# Varying an antibody Fv against a Lar family restriction alleviation protein

The starting design was an antibody Fv that sat against the N-terminal strand and adjoining loops of its target, a Lar family restriction alleviation protein. All structures and binding effects here were computed, not measured.

Target: MTTRRILLKPNDKIRPCPKCGQNTEFTIHSAQVAEDLCEVWAECKCGHEPDSGDRFEDVFGGVDDGNVQVALSCWNDAFASA

Starting design: VH: QVQLVQSGAEVKKPGASVKVSCKASGYDFTNYYAHWVRQAPGQGLEWMGETYFGKDATTYNEKFKGKATMTRDTSTSTAYMELSSLRSEDTAVYYCTIEHELYIDKQYWGQGTLVTVSS VL: DIVMTQTPLSLSVTPGQPASISCRSSQSLVNDNGDQYLEWYLQKPGQSPKLLIYKVSDRFSGVPDRFSGSGSGTDFTLKISRVEAEDVGVYYCFQILEDPLTFGQGTKLEIK

Here is the predicted structure of the unmutated complex.
């Protein structure tokens, strides 16, 4: 399991956490869930995170800038109209 | 490691122009802004404007429109600021700083460039 | 333009004592999401400015926890719980809500 803490500028692009309302501090996780499969997702600083079905799936995983962007996109999709 | 290196100090006469460079090394900076900040001797900081590396998009502090021209070269990761029609009150240290468009913790400062305008 | 006003402009502090710097903006720095667009910078003698605090109260990476920021709307404060010799320099508040981005006048911190 690999993690990366990210600190975003004030913005209106990332949906506020449905639990605590903040949208600038996340931990990005990458965890291997099968031989050739990783889940990559954003966790709010309060601990709220998308369910397994709402996470990015990637063969290699990791927390590079590309995977951070996709994890945040999945965050937005998971909590649309929450 | 990210390094920002600005061009060396300049001494100019009134009416001349100067072009200050700010070269960033270590990474791809297409998703970064370059900002320019002025500090006259013994004075505070003043924001002059910004240029986005990803495309030619520049925003000026109105006070410096016509005085400053900010450009960038993405192939060399270098930001430029040209000051025209120099006057003695343009004597200052000019800093560049680059920052990521999204991440607050990706911010870097150059060492500053002293421009002295004297007759 | 948003005017940023710092007080005091200079202060001299005995090592180990607290320090407090005030910053007032001419208009609210709150965005539509409730975030506040206020930063604090320190320029040590002979150095470039460096970010200390963003979003009013969040410490930048590597900044000691004796530095804290507070405030809301138009009134903001930077506090140093116990001043050390390495804290000397000029402190600036900075707003990033709207162009032109603007600094306060600076507060020079000296050791007695």
């Amino acid at each position: 399991m690999t993690t990366r803490r990210i600190l975003l500028k004030p913005n209106d692009k990332i949906r506020p956490c449905p639990k605590c309302g903040q949208n600038t501090e996340f931990t990005i996780h990458s965890a291997q869930v099968a031989e050739d499969l990783c889940e990559v997702w954003a966790e709010c600083k309060c601990g709220h995170e998308p369910d397994s079905g709402d996470r990015f799936e990637d063969v290699f995983g990791g927390v590079d800038d590309g995977n951070v962007q996709v994890a945040l996109s999945c965050w937005n999709d998971a909590f649309a109209s929450a | 490691q990210v390094q920002l290196v600005q061009s060396g100090a300049e001494v100019k006469k009134p009416g001349a122009s100067v072009k200050v460079s700010c070269k960033a090394s270590g990474y791809d900076f297409t998703n970064y802004y370059a900002h320019w900040v002025r500090q006259a001797p013994g004075q505070g900081l003043e924001w002059m404007g910004e240029t986005y590396f990803g495309k030619d998009a520049t925003t000026y502090n109105e006070k410096f429109k016509g005085k400053a021209t900010m450009t960038r070269d993405t192939s060399t990761s270098t930001a430029y600021m040209e000051l025209s029609s120099l006057r003695s009150e343009d004597t200052a240290v000019y800093y560049c700083t680059i920052e990521h468009e999204l991440y607050i913790d990706k911010q870097y400062w150059g060492q500053g460039t002293l421009v002295t305008v004297s007759s | 333009d948003i005017v940023m006003t710092q007080t005091p402009l200079s202060l001299s502090v005995t090592p180990g004592q607290p320090a407090s710097i005030s910053c007032r903006s001419s208009q609210s720095l709150v965005n539509d999401n409730g975030d506040q667009y206020l930063e604090w910078y320190l320029q040590k003698p002979g150095q470039s400015p460096k970010l200390l605090i963003y979003k009013v109260s969040d410490r930048f990476s590597g900044v000691p926890d004796r530095f804290s920021g507070s405030g809301s709307g138009t009134d903001f404060t930077l506090k140093i719980s116990r001043v050390e010799a390495e804290d000397v320099g000029v402190y600036y508040c900075f707003q990033i809500l709207e162009d032109p981005l603007t600094f306060g006048q600076g507060t020079k911190l000296e050791i007695k």

Numbering is sequential along each chain, and binder residues are marked VH or VL.

CDR-H3 ran alongside the target, with backbone hydrogen bonds from VH L102 to target K9 and VH I104 to target L7. VH E99 formed a salt bridge with target K9, while VL D35, Y37 and K55 gathered around target P10. Each variant was compared with the template, the best design up to that point.

## VH L102V and D105G

VH L102 paired with the backbone of target K9, and VH D105 grazed target L7. Carrying valine and glycine there, the modelled complex appeared less stable than the template. No reliable pose emerged to explain why.

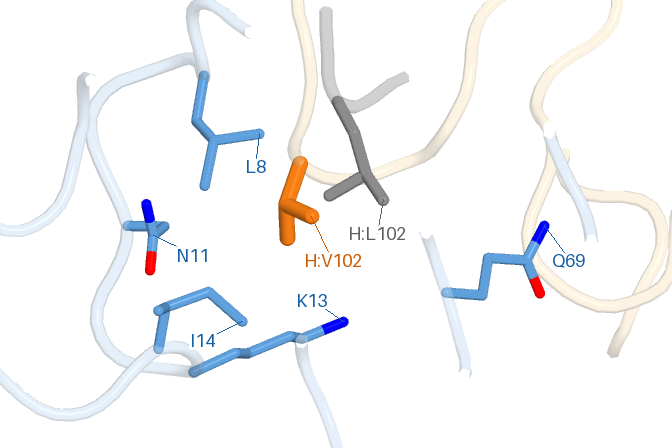
VH L102V, with the old side chain gray, the new one orange, and target residues including L8, I14 and Q69 blue. Each close-up shows one of several predicted models, with close polar atoms joined by dashes; the description keeps to bonds found in a majority of the models.

## VH Y103P

VH Y103 lay against target I6, L8 and V68. Proline gave a worse predicted binder, with no dependable pose. Losing the ring probably left that hydrophobic patch uncovered, and proline may also have distorted the loop.

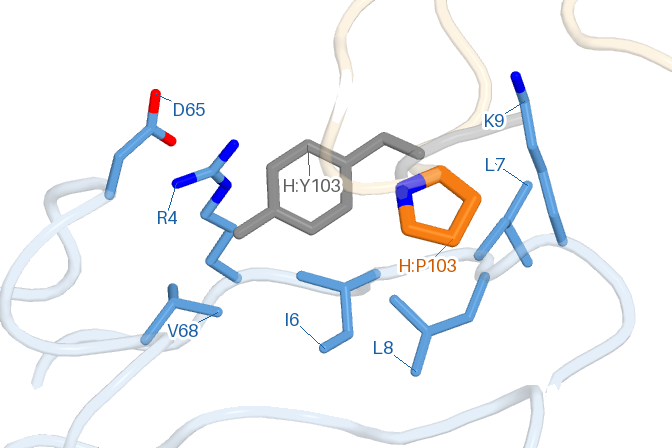
VH Y103P laid onto the template's pose, near target I6, L8 and V68.

## VL D35N

VL D35 rested against target P10. With asparagine present, the binder's hold was predicted to tighten greatly, and this variant became the template. The amide hydrogen-bonded to target N23, while VH L102 reached target Q69, VH I104 target L8, and VL N33 target P16. The gain may have reflected this wider resettling as well as the new bond.

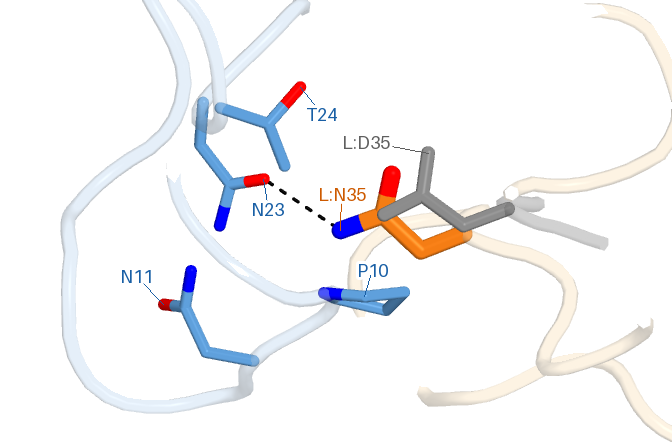
VL D35N beside target P10, N11 and N23.

## VH L102Y and D105M

VH L102 now met target K9 and Q69, and VH D105 still brushed target L7. By the model's reckoning, the tyrosine and methionine variant was a far weaker binder than the template. It could not be placed confidently, and neither change could be singled out.

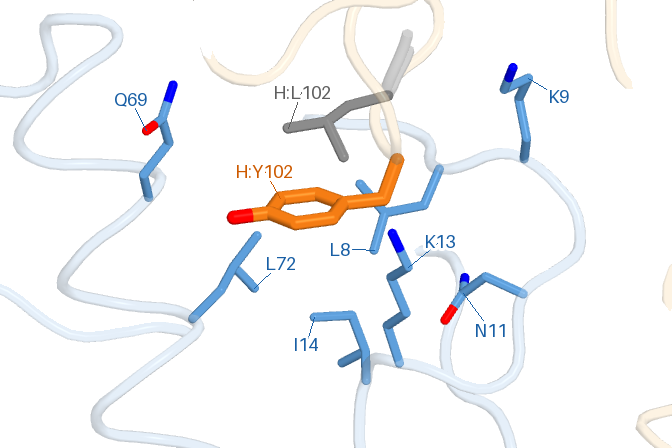
VH L102Y near target K9, I14 and Q69.

## VH I104V

VH I104 touched target L7, L8 and K9. Valine amounted to a downgrade in predicted binding. It kept those contacts and the backbone bond, but the pose shifted: VH L102 traded target Q69 for L8 and I14, VH E101 formed a salt bridge with target K13, and VL N33 left target P16. The local contacts did not explain the loss.

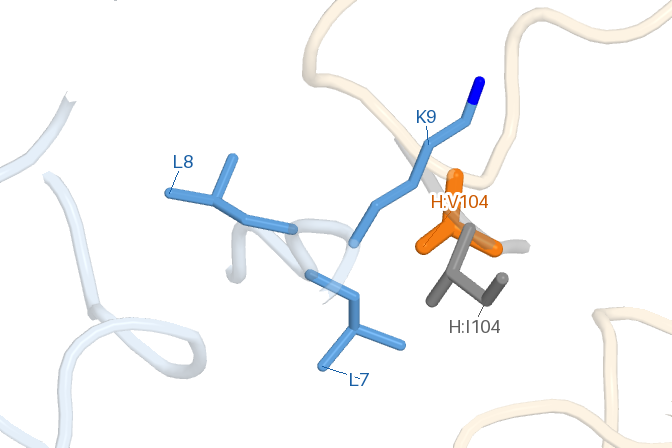
VH I104V with target L7, L8 and K9.

## VH H100I and VL D58P

VH H100 skimmed target K9 and D65, and VL D58 sat near the like-charged target E25. The isoleucine and proline pair was computed to be strongly affinity-reducing. With no trustworthy pose, the cause stayed unclear, though disturbed loop shapes could have outweighed any relief of repulsion.

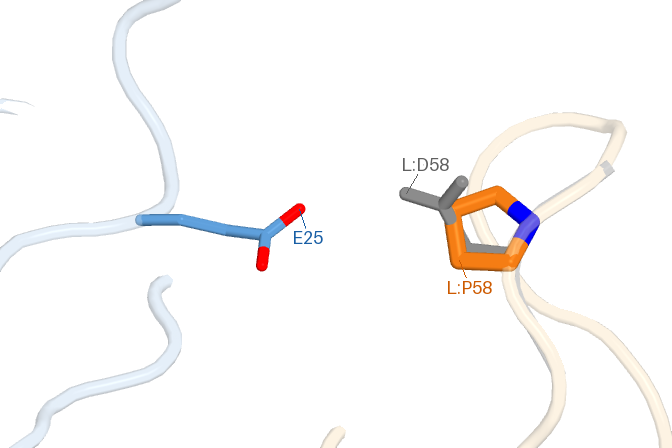
VL D58P laid onto the template's pose, beside target E25.

## VL N33R

VL N33 hydrogen-bonded to the backbone of target N11 and touched target P16. Carrying arginine, the modelled complex looked less stable than the template. Arginine lay against target D12 and bonded to its backbone, but VL N35 lost its bond to target N23, and VL Y37 its bond to target N11. Accommodating the long, charged side chain apparently cost its neighbours too much.

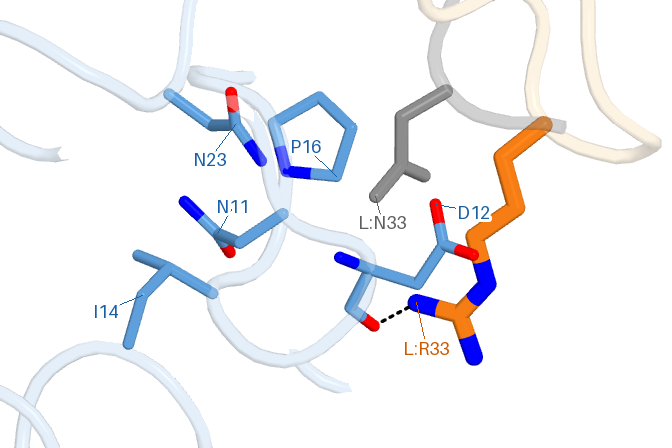
VL N33R near target N11, D12 and P16.

## VH E101Y

VH E101 made only glancing contact with target K9 and Q69. Tyrosine made for a worse binder in the prediction. Its ring met target K13, and VH L102 moved from target Q69 to L8. An acid may simply have better suited a spot near two target lysines.

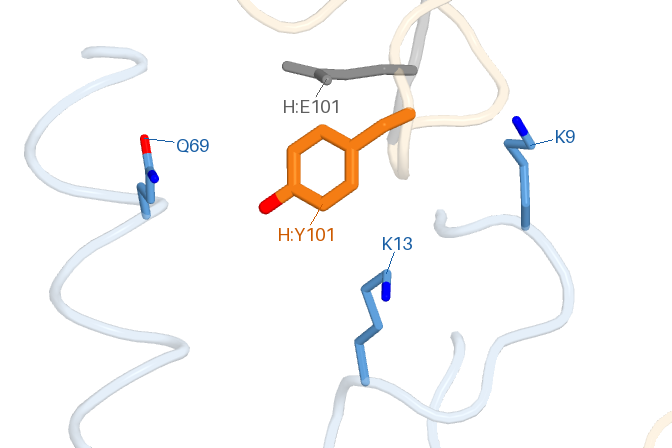
VH E101Y with target K9, K13 and Q69.

## VL Y37H

VL Y37 leaned on target P10 and hydrogen-bonded to the backbone of target N11. With histidine in place, the hold was expected to loosen. The proline contact survived but the bond did not, probably because histidine was too short.

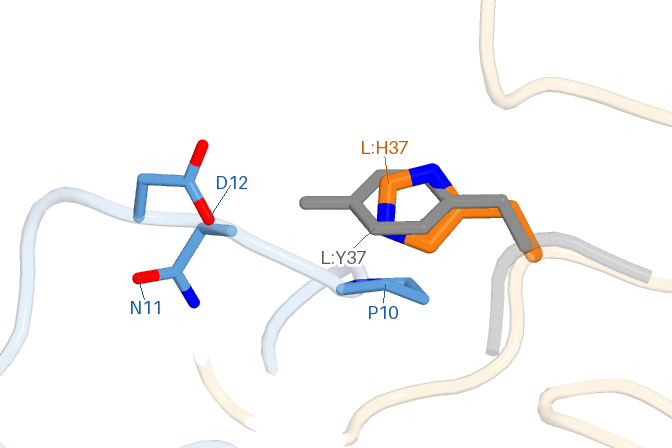
VL Y37H beside target P10, N11 and D12.

## VL Y37L

The same tyrosine, spanning target P10 and N11, was changed to leucine. The model reckoned this variant a weaker binder than the template. Leucine still touched target P10, but both it and VL N33 lacked the bond to target N11, again suggesting that tyrosine's hydroxyl mattered.

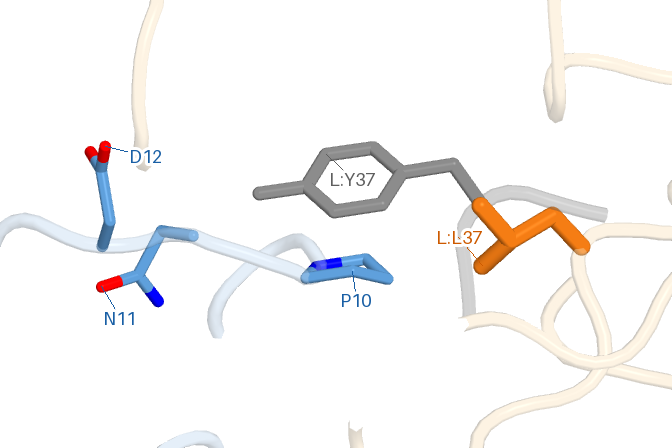
VL Y37L beside target P10, N11 and D12.

## VL N33L

VL N33 contacted the target's N11 backbone and P16 ring. Leucine counted as an upgrade to predicted binding and entered the template. It gave up the hydrogen bond and nestled against target D12 and P16, while VL N35 picked up a bond to the target's N11 backbone. A nonpolar side chain plausibly suited the proline better than asparagine or arginine had.

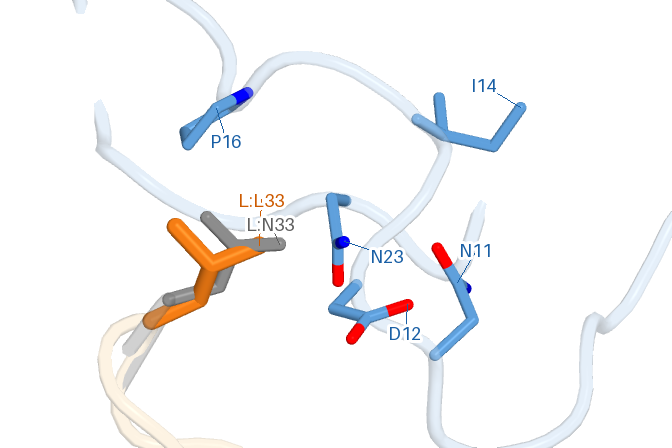
VL N33L near target N11, D12 and P16.

## VH I104V and VL D99E

VH I104 covered target L7 through K9, whereas VL D99 had no lasting target contact. Valine and glutamate together were predicted to reduce affinity sharply. Valine preserved the local contacts and glutamate added none, but hydrogen bonds from VH Y103 to target D65 and VL N31 to target N11 disappeared. The harm was probably indirect.

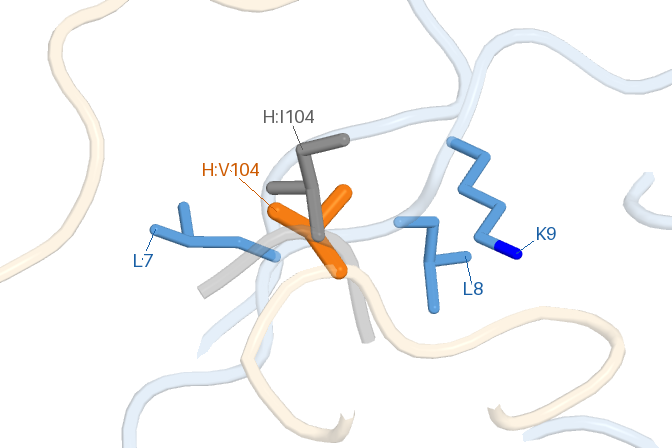
VH I104V with target L7, L8 and K9.

## VL N35D and V56A

VL N35 touched target P10 and bonded to target N11 and N23, while VL V56 made no persistent contact. Carrying the original aspartate and a new alanine, the modelled complex appeared more stable, and both passed into the template. Aspartate lost both bonds and alanine stayed off the target, yet VH L102 gained target N11, K13 and I14. That repacking may have compensated, although neither change could be credited alone.

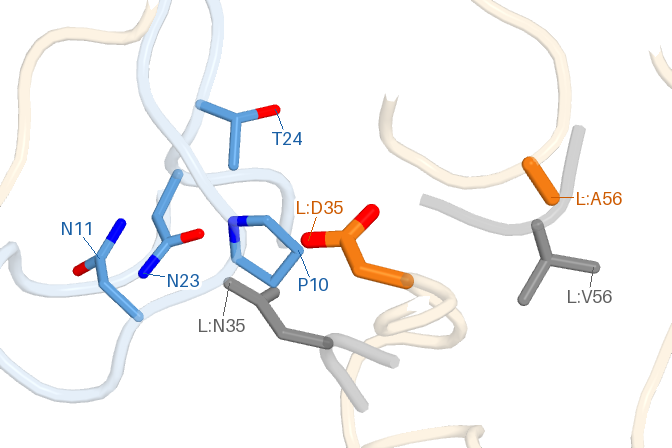
VL N35D and V56A with target P10, N11, N23 and T24.

## VH I104F

VH I104 now lay against target L7 and paired with its backbone. Phenylalanine gave a far worse predicted binder. The ring reached target L7, L8 and K9, but the backbone bond broke, the pose shifted, and VL L33 left target P16. Its bulk probably pried the backbones apart.

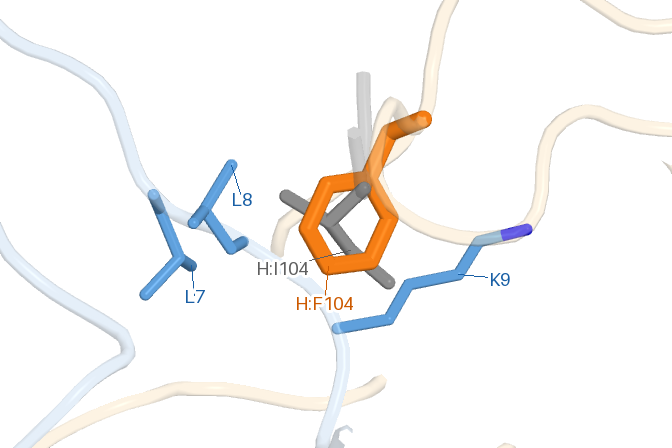
VH I104F with target L7, L8 and K9.

## VH I104V and VL Q36P

VH I104 held target L7, and VL Q36 only brushed target P10. With valine and proline both present, the hold was predicted to tighten, and the variant became the template. Valine kept the backbone bond and touched target L7 through K9. Proline remained peripheral, but VL Y37 regained its bond to target N11. Since earlier valine variants had fared poorly, proline may have helped by shaping CDR-L1, though the template had also changed.

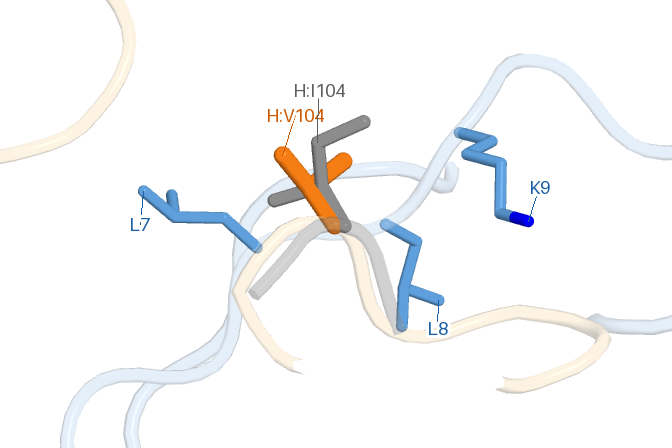
VH I104V with target L7, L8 and K9.

## VL D35N and K55A

Both residues touched target P10, and VL K55 also hydrogen-bonded to target T24 and formed a salt bridge with target E25. By the model's reckoning, this variant bound far more weakly, so the template stood. Asparagine recovered the bond to target N23, but alanine retained only target P10. Losing lysine's polar contacts was the likelier cause, since VL D35N alone had helped earlier.

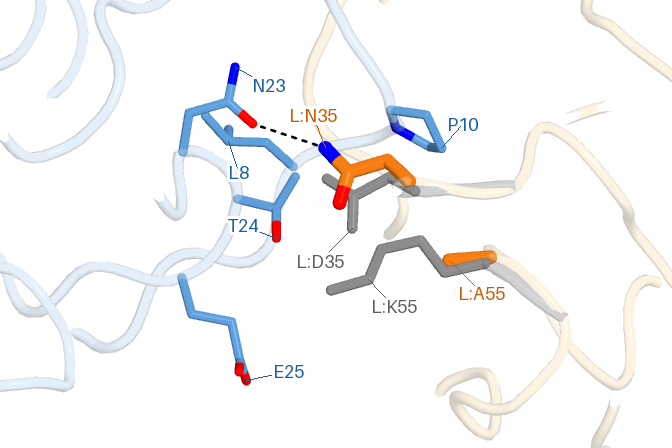
VL D35N and K55A with target P10, N23, T24 and E25.

## The final design: VH I104V with VL N33L, Q36P and V56A

The best design overall: VH: QVQLVQSGAEVKKPGASVKVSCKASGYDFTNYYAHWVRQAPGQGLEWMGETYFGKDATTYNEKFKGKATMTRDTSTSTAYMELSSLRSEDTAVYYCTIEHELYVDKQYWGQGTLVTVSS VL: DIVMTQTPLSLSVTPGQPASISCRSSQSLVNDLGDPYLEWYLQKPGQSPKLLIYKASDRFSGVPDRFSGSGSGTDFTLKISRVEAEDVGVYYCFQILEDPLTFGQGTKLEIK

It had a confidently modelled interface and was predicted to bind far better than the start.

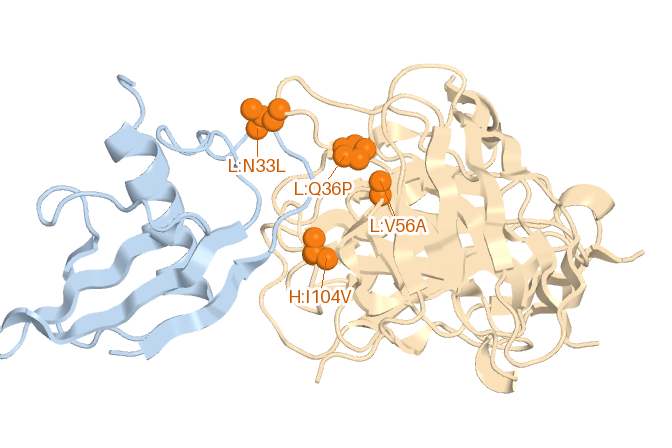
The final complex, with the target pale blue, the binder pale orange, and side chains differing from the start as orange spheres.

Against this target, the predictions favored a CDR-H3 whose backbone paired with target L7 and K9. That went with leucine at VH 102, tyrosine at VH 103 over target I6, L8, V68 and L72, and isoleucine or, depending on context, valine at VH 104. VH E99 kept its salt bridge to target K9 but was never varied.

In VL, they favored leucine at 33 against target P16, tyrosine at 37 spanning target P10 and N11, and lysine at 55 for target T24 and E25. VL 35 took asparagine or aspartate according to the accompanying changes.

They disfavored proline at VH 103, aromatic replacements at VH 101 and 104, arginine at VL 33, and shorter side chains at VL 37.